# Nanobody designs against an AsnC-type helix-turn-helix protein

The target is an HTH asnC-type domain-containing protein, from a family of transcriptional regulators.

Target sequence: MGEMDATDRQLVTLLQQDSRLPNAQLAEKLNISASACWRRVKALEQTGVIKRYAAIVEPKAMGLRFEAMVHVHLTRHDASALASFISAIQSRKEVTECFATTGQADYHLRVLCRDIEAYNAFLESFLFLHPAVNSATTNVILRQIKANAPITG

Starting nanobody: QVQLQESGGGLVQAGGSLRLSCAASGSNLSISAMGWYRQAPGKQRELVAHSPQYTPPVYADSVKGRFTISRDNAKNTVYLQMNSLKPEDTAVYYCNAKVALGPFPFRSYWGQGTQVTVSS

Computed backbone of the complex, before any changes:
Amino acid sequence: MGEMDATDRQLVTLLQQDSRLPNAQLAEKLNISASACWRRVKALEQTGVIKRYAAIVEPKAMGLRFEAMVHVHLTRHDASALASFISAIQSRKEVTECFATTGQADYHLRVLCRDIEAYNAFLESFLFLHPAVNSATTNVILRQIKANAPITG
Amino acid sequence: QVQLQESGGGLVQAGGSLRLSCAASGSNLSISAMGWYRQAPGKQRELVAHSPQYTPPVYADSVKGRFTISRDNAKNTVYLQMNSLKPEDTAVYYCNAKVALGPFPFRSYWGQGTQVTVSS
Repeated sequence: MGEMDATDRQLVTLLQQDSRLPNAQLAEKLNISASACWRRVKALEQTGVIKRYAAIVEPKAMGLRFEAMVHVHLTRHDASALASFISAIQSRKEVTECFATTGQADYHLRVLCRDIEAYNAFLESFLFLHPAVNSATTNVILRQIKANAPITG
Repeated sequence: QVQLQESGGGLVQAGGSLRLSCAASGSNLSISAMGWYRQAPGKQRELVAHSPQYTPPVYADSVKGRFTISRDNAKNTVYLQMNSLKPEDTAVYYCNAKVALGPFPFRSYWGQGTQVTVSS
């Protein structure tokens, strides 16, 4: 299958709501055969429309009670300094998301830690040490209002 | 603004010692950490030693046991005692300070650097 049709879009919607639905149940909801449903799901996976299946976990249930958005400004840097910073970010388990953006800050990190002491240690062992980092600002996340909303067309 | 001034660099024979110092000046200084970095010609700037406020100092593996970082907080000054110097320690040494802008926000400041040359 090359392009997504209306059935594929409905299938993606259902799977984003509950990916544990059995194939027969998906097929029934879409009024198609089980074999056609299976082929469509397989195609969506193979073409990369469905990137992966994963559980969404509650951080506080894992003992991670400190969450922050960290806004990082880099000094003037060459390609190797930038690559070093990105590599360091990717190796830090505390950093669950990182975005390069336009605007006032260069990089925005979502950081999860056990507590404020662990966050201070993260700062001292990473952002304080990396020579490309000019400054950073921490906005403690008080409450997550909306996350992981389904992607719809 | 914060200004950092390094001193103590120079030429020394292998096996010798040098002591670097770096004084921070400026109004309303609240320094969260100070440290030393070095850059040899054609290489990237690398950490040598870092002294945070509440955790033990961190050293690069290549200098452990030979270099010691210390601070005089009353003078906003950091020192690097460099013993058993090797030719591979030859570099420009830069002082760095992390200045607190609030409970967590910080800004990094760099000195102009001081040359250390170790001859064999």

The target's site runs from a helix bearing Glu124, Leu127, Phe128 and Leu129, through a loop with Pro131 and Val133, into a strand spanning Asn134 to Asn139. The nanobody meets the helix mainly with CDR1 and CDR2, and lays CDR3 along the strand. Numbering is sequential along each chain; all mutations are in the nanobody, and every residue mentioned above 110 is the target's.

The structures and outcomes here come from a model, and although plausible, none has been checked by experiment.

## H50N

His50 in CDR2 rests against the target's Phe128 and Leu129. With H50N, predicted affinity increases sharply, and this becomes the parent sequence. Asn50 touches only Leu129, and framework Leu47 loses that residue, but the backbone of the nanobody's Gln53 and Tyr54 now hydrogen bonds to Glu124. The smaller side chain may let CDR2 settle against the helix.

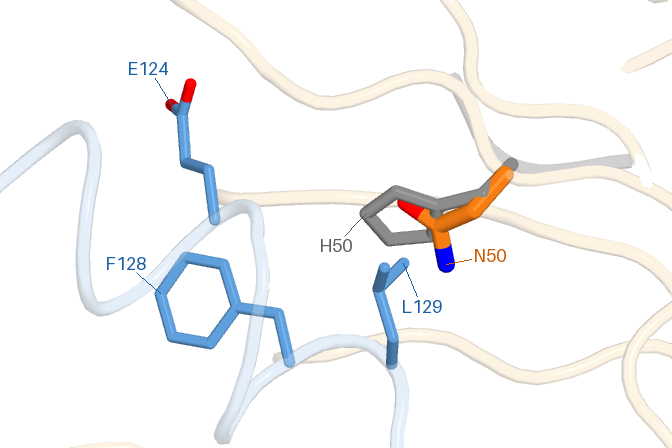
H50N near the target's Glu124, Phe128 and Leu129, with the old side chain gray, the new one orange and target residues blue. Throughout, dashed lines are the polar contacts of just the one model drawn; only those that persist from model to model count as bonds in the text.

## P105T

Pro105 in CDR3 lies against Thr137 of the target strand. P105T gives a far better predicted binder and is carried forward. Thr105 hydrogen bonds to Thr137, while neighboring Phe104 leaves Ile116 and Tyr119 and pairs its backbone with Thr138. Replacing proline's rigid ring probably helps CDR3 follow the strand edge.

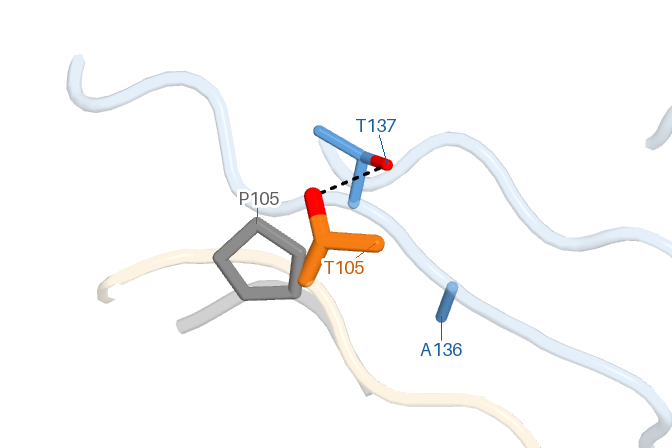
P105T with the target's Ala136 and Thr137.

## N50M

Asn50 contacts the target's Leu129. After N50M, predicted affinity is lower, so asparagine stays. Methionine still touches Leu129, with small contact changes in CDR3. Both histidine and methionine fare worse than asparagine, suggesting limited room here despite the hydrophobic surroundings.

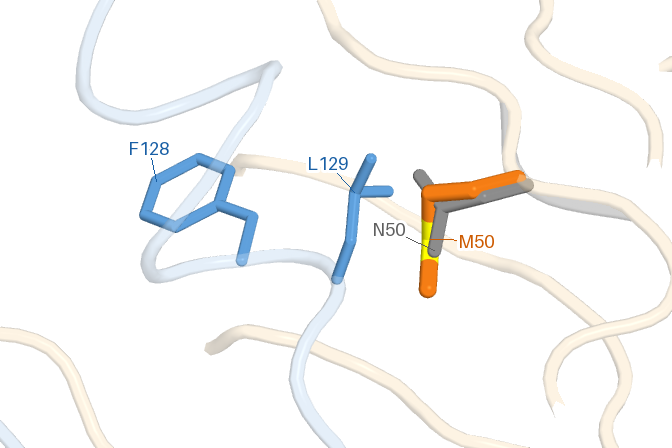
N50M beside the target's Phe128 and Leu129.

## F106L

Phe106 in CDR3 sits among the target's Leu127, Phe128, Val133, Ser135 and Ala136, with a backbone hydrogen bond to Ala136. F106L lowers predicted affinity greatly and is dropped. Leucine keeps the backbone bond, but its side chain reaches only Phe128. It seems too small to fill the hollow between helix and strand.

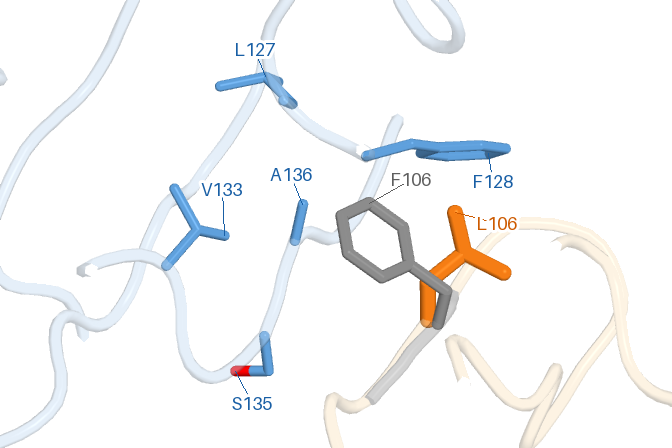
F106L among the target's Leu127, Phe128, Val133, Ser135 and Ala136.

## V99I and T105S

In CDR3, Val99 has no lasting contact with the target, while Thr105 hydrogen bonds to Thr137. Together, V99I and T105S leave predicted affinity essentially unchanged, and the parent sequence stands. Ile99 also stays clear, and Ser105 touches Thr137 and bonds to the Thr138 backbone. Phe104 regains Ile116 and Tyr119, but CDR2 loses some of its hold on Glu124, so gains and losses may cancel.

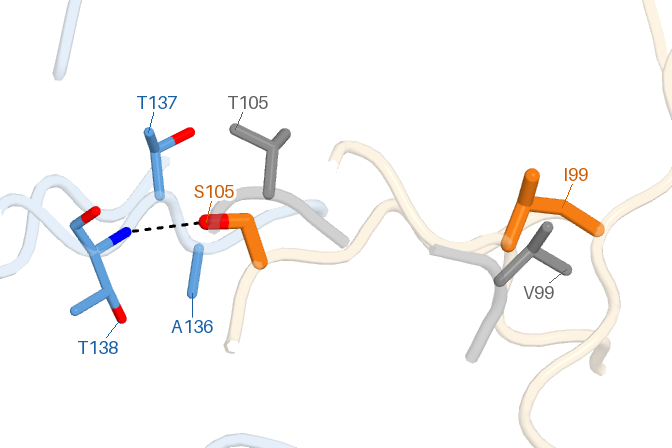
T105S and V99I, with the target's Ala136, Thr137 and Thr138.

## S32D and F104M

Ser32 in CDR1 touches the target's Phe128; Phe104 leans on Thr138 and Val140 and pairs with the Thr138 backbone. The design with S32D and F104M is a comparable predicted binder, and neither mutation is kept. Asp32 still meets Phe128, and Met104 loses only Val140. The surviving backbone bond may matter more than the ring.

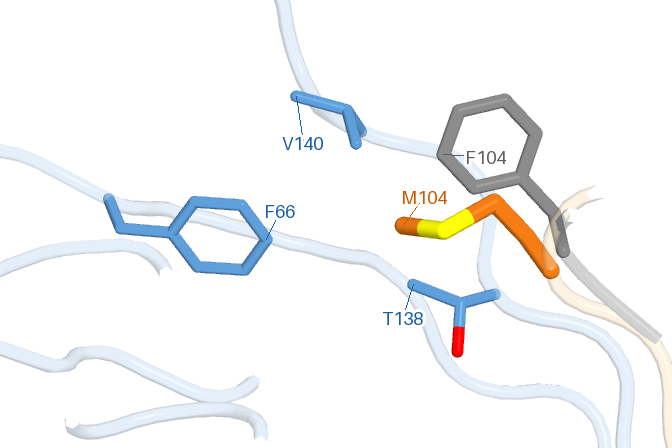
F104M with the target's Phe66, Thr138 and Val140.

## P52A and F104D

Pro52 in CDR2 sits against the target's Glu124, and Phe104 again starts on Thr138 and Val140. With P52A and F104D, predicted affinity is higher, and both enter the parent sequence. Ala52 still contacts Glu124, while Asp104 turns to Thr137 and keeps the backbone bond to Thr138. Alanine might relax CDR2, or aspartate might suit the polar strand, but their effects cannot be separated.

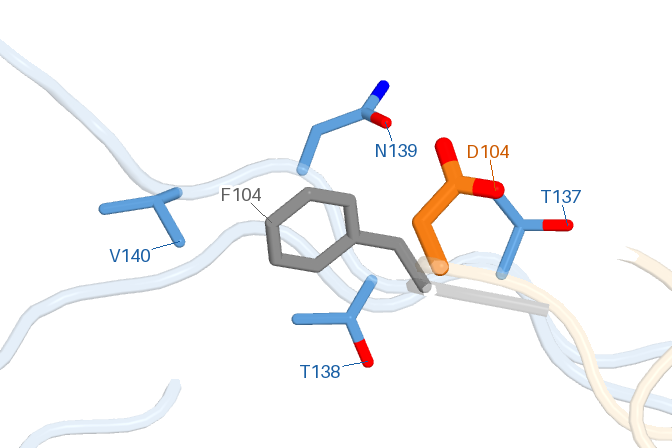
F104D along the target's Thr137, Thr138, Asn139 and Val140.

## Y54L and F106I

Tyr54 in CDR2 contacts the target's Asn120 and Glu124, bonding to the latter through its backbone, while Phe106 fills its hollow. Combining Y54L and F106I makes a poorer predicted binder, which is set aside. Leu54 preserves tyrosine's contacts, but Ile106 retains only Phe128 and the Ala136 backbone bond, and the nanobody's Ala33 loses Phe128. The resemblance to F106L points to position 106, without clearing Y54L.

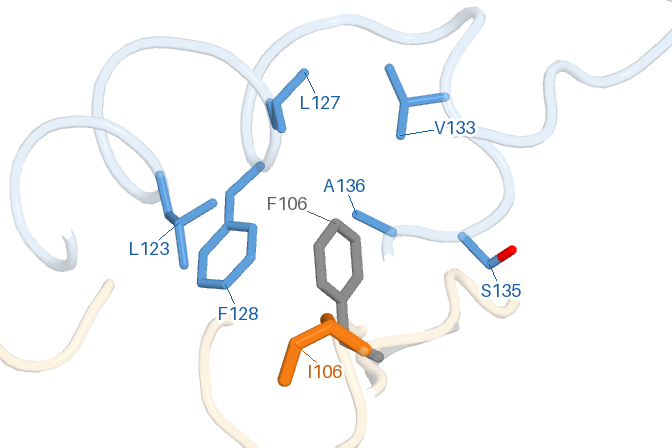
F106I with the target's Leu123, Leu127, Phe128, Val133, Ser135 and Ala136.

## G102S and D104F

Gly102 in CDR3 makes no persistent target contact; Asp104 touches Thr137 and pairs with Thr138. Predicted affinity holds about level with G102S and D104F, so the parent sequence is retained. Ser102 finds no partner, and Phe104 keeps just the backbone bond. Position 104 looks tolerant, which cautions against crediting aspartate for the earlier gain.

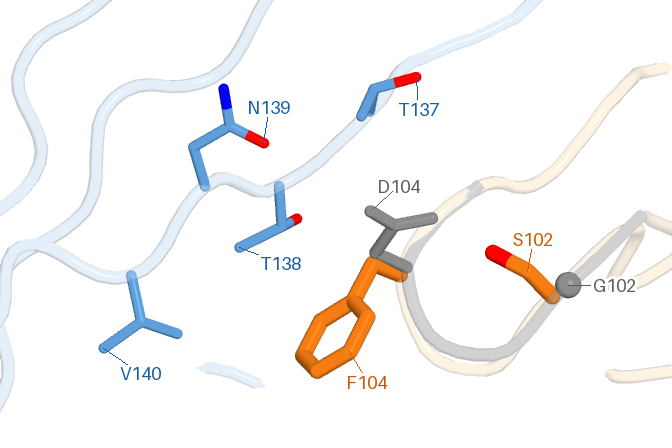
D104F and G102S, with the target's Thr137, Thr138, Asn139 and Val140.

## A33M and Y54K

Ala33 in CDR1 touches the target's Phe128, and Tyr54 lies over Asn120 and Glu124. Predicted affinity decreases with A33M and Y54K, and both are discarded. Met33 extends to Glu124 and Leu129, but Lys54 has no stable contact, even with acidic Glu124 available. Losing tyrosine's contacts or crowding by methionine could each be responsible.

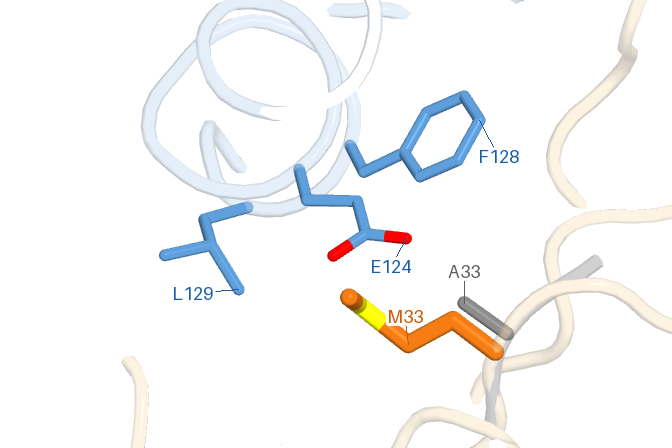
A33M near the target's Glu124, Phe128 and Leu129.

## Y54N and F106P

Tyr54 holds the target helix at Asn120 and Glu124, and Phe106 bridges helix and strand. Y54N with F106P yields a much poorer predicted binder and goes no further. The model cannot place this nanobody reliably, so its contacts are unknown. Proline lacks both an aromatic ring and a backbone NH for strand pairing, a plausible cause, though Y54N may contribute.

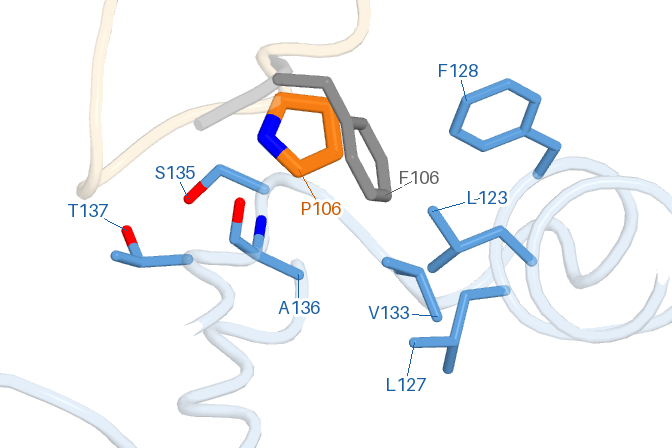
F106P laid onto the parent sequence's pose, with the target's Leu123, Leu127, Phe128, Val133 and Ser135 to Thr137.

## F106H

The Phe106 ring spans the target's surface from Leu127 and Phe128 to Val133, Ser135 and Ala136. With F106H alone, predicted affinity is lower, and phenylalanine remains. His106 keeps only Phe128 and the Ala136 backbone bond. Aromaticity is apparently insufficient when the ring is smaller and more polar.

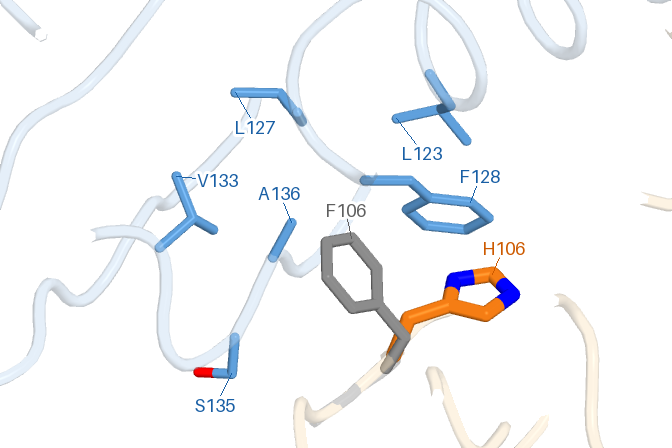
F106H among the target's Leu123, Leu127, Phe128, Val133, Ser135 and Ala136.

## Q53H

Gln53 in CDR2 hydrogen bonds to the target's Glu124 through its backbone. Q53H makes no appreciable difference to predicted affinity and is not adopted. His53 forms the same bond, as expected of a main-chain interaction.

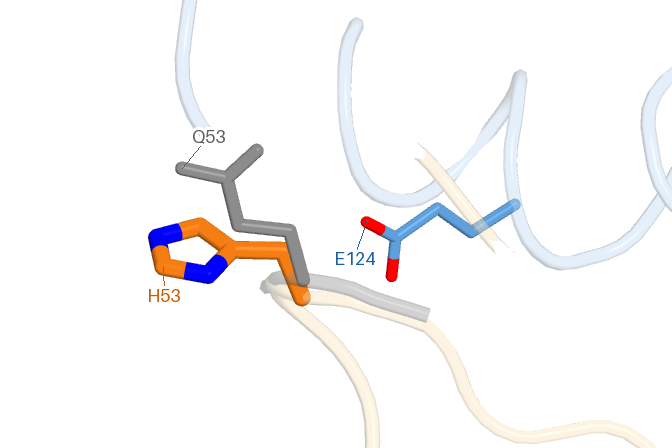
Q53H beside the target's Glu124.

## V58E and K98V

Val58 in CDR2 touches the target's Leu129, while Lys98 in CDR3 lies against Phe128 and hydrogen bonds to its backbone. V58E plus K98V is a poorer predicted binder, leaving the parent sequence in place. Both new side chains still touch those partners, but the hydrogen bond disappears and framework Tyr37 loses Pro131. The missing bond or a charge beside hydrophobic Leu129 could explain the decline.

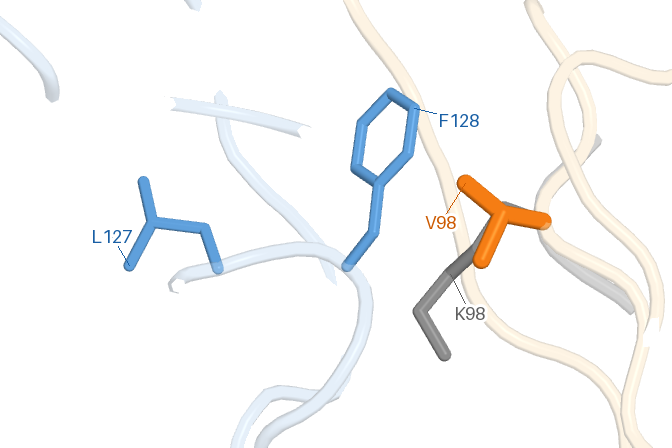
K98V with the target's Leu127 and Phe128.

## S108R

Ser108 in CDR3 touches the target's Asn134 and pairs with its backbone. Predicted affinity decreases with S108R, so serine stays. Arg108 keeps that pairing and adds hydrogen bonds to the backbone of Phe128, His130 and Val133. However, the nanobody's Lys98 loses its bond to Phe128, Ser32 loses that residue too, and framework Gln44 releases the target's Ser80. Arginine may compete with Lys98, displacing established contacts.

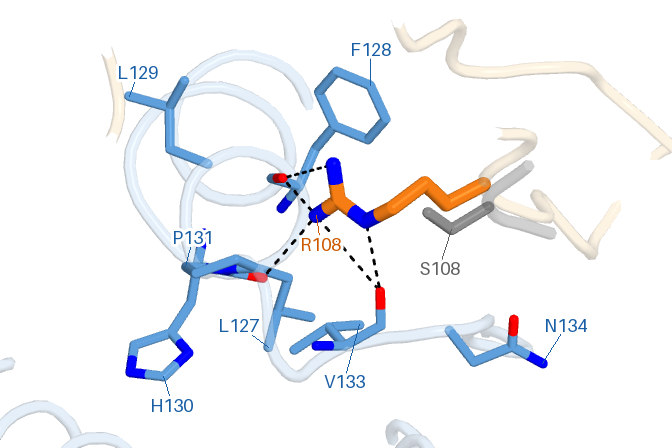
S108R with the target's Leu127 to Pro131, Val133 and Asn134.

## What this target wants

The best design carries H50N, P52A, F104D and P105T. It is a far better predicted binder than the starting nanobody, with a confidently modelled interface.

Final sequence: QVQLQESGGGLVQAGGSLRLSCAASGSNLSISAMGWYRQAPGKQRELVANSAQYTPPVYADSVKGRFTISRDNAKNTVYLQMNSLKPEDTAVYYCNAKVALGPDTFRSYWGQGTQVTVSS

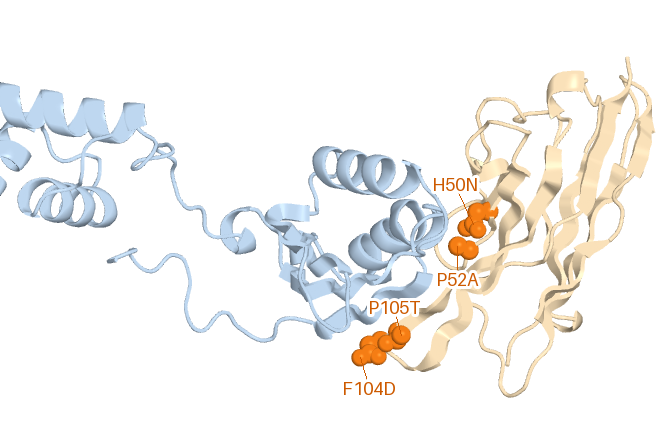
The final complex, with the target pale blue, the nanobody pale orange and side chains changed from the start as orange spheres.

Along the target strand, the predictions favor backbone pairing from nanobody positions 104, 106 and 108, with phenylalanine at 106 filling the hollow by Leu127, Phe128 and Val133. Position 105 does well with threonine, and perhaps serine, while 104 appears to accept varied side chains.

At the target helix, they favor compact asparagine at nanobody position 50 and a CDR2 backbone that reaches Glu124, with some side-chain freedom at 53. Ala33, Tyr54, Val58 and Lys98 are worth retaining, although each was changed only in combination.

The predictions argue against proline at 105, bulkier residues at 50, smaller or polar replacements for Phe106, and arginine at 108, whose new hydrogen bonds come at the expense of existing ones.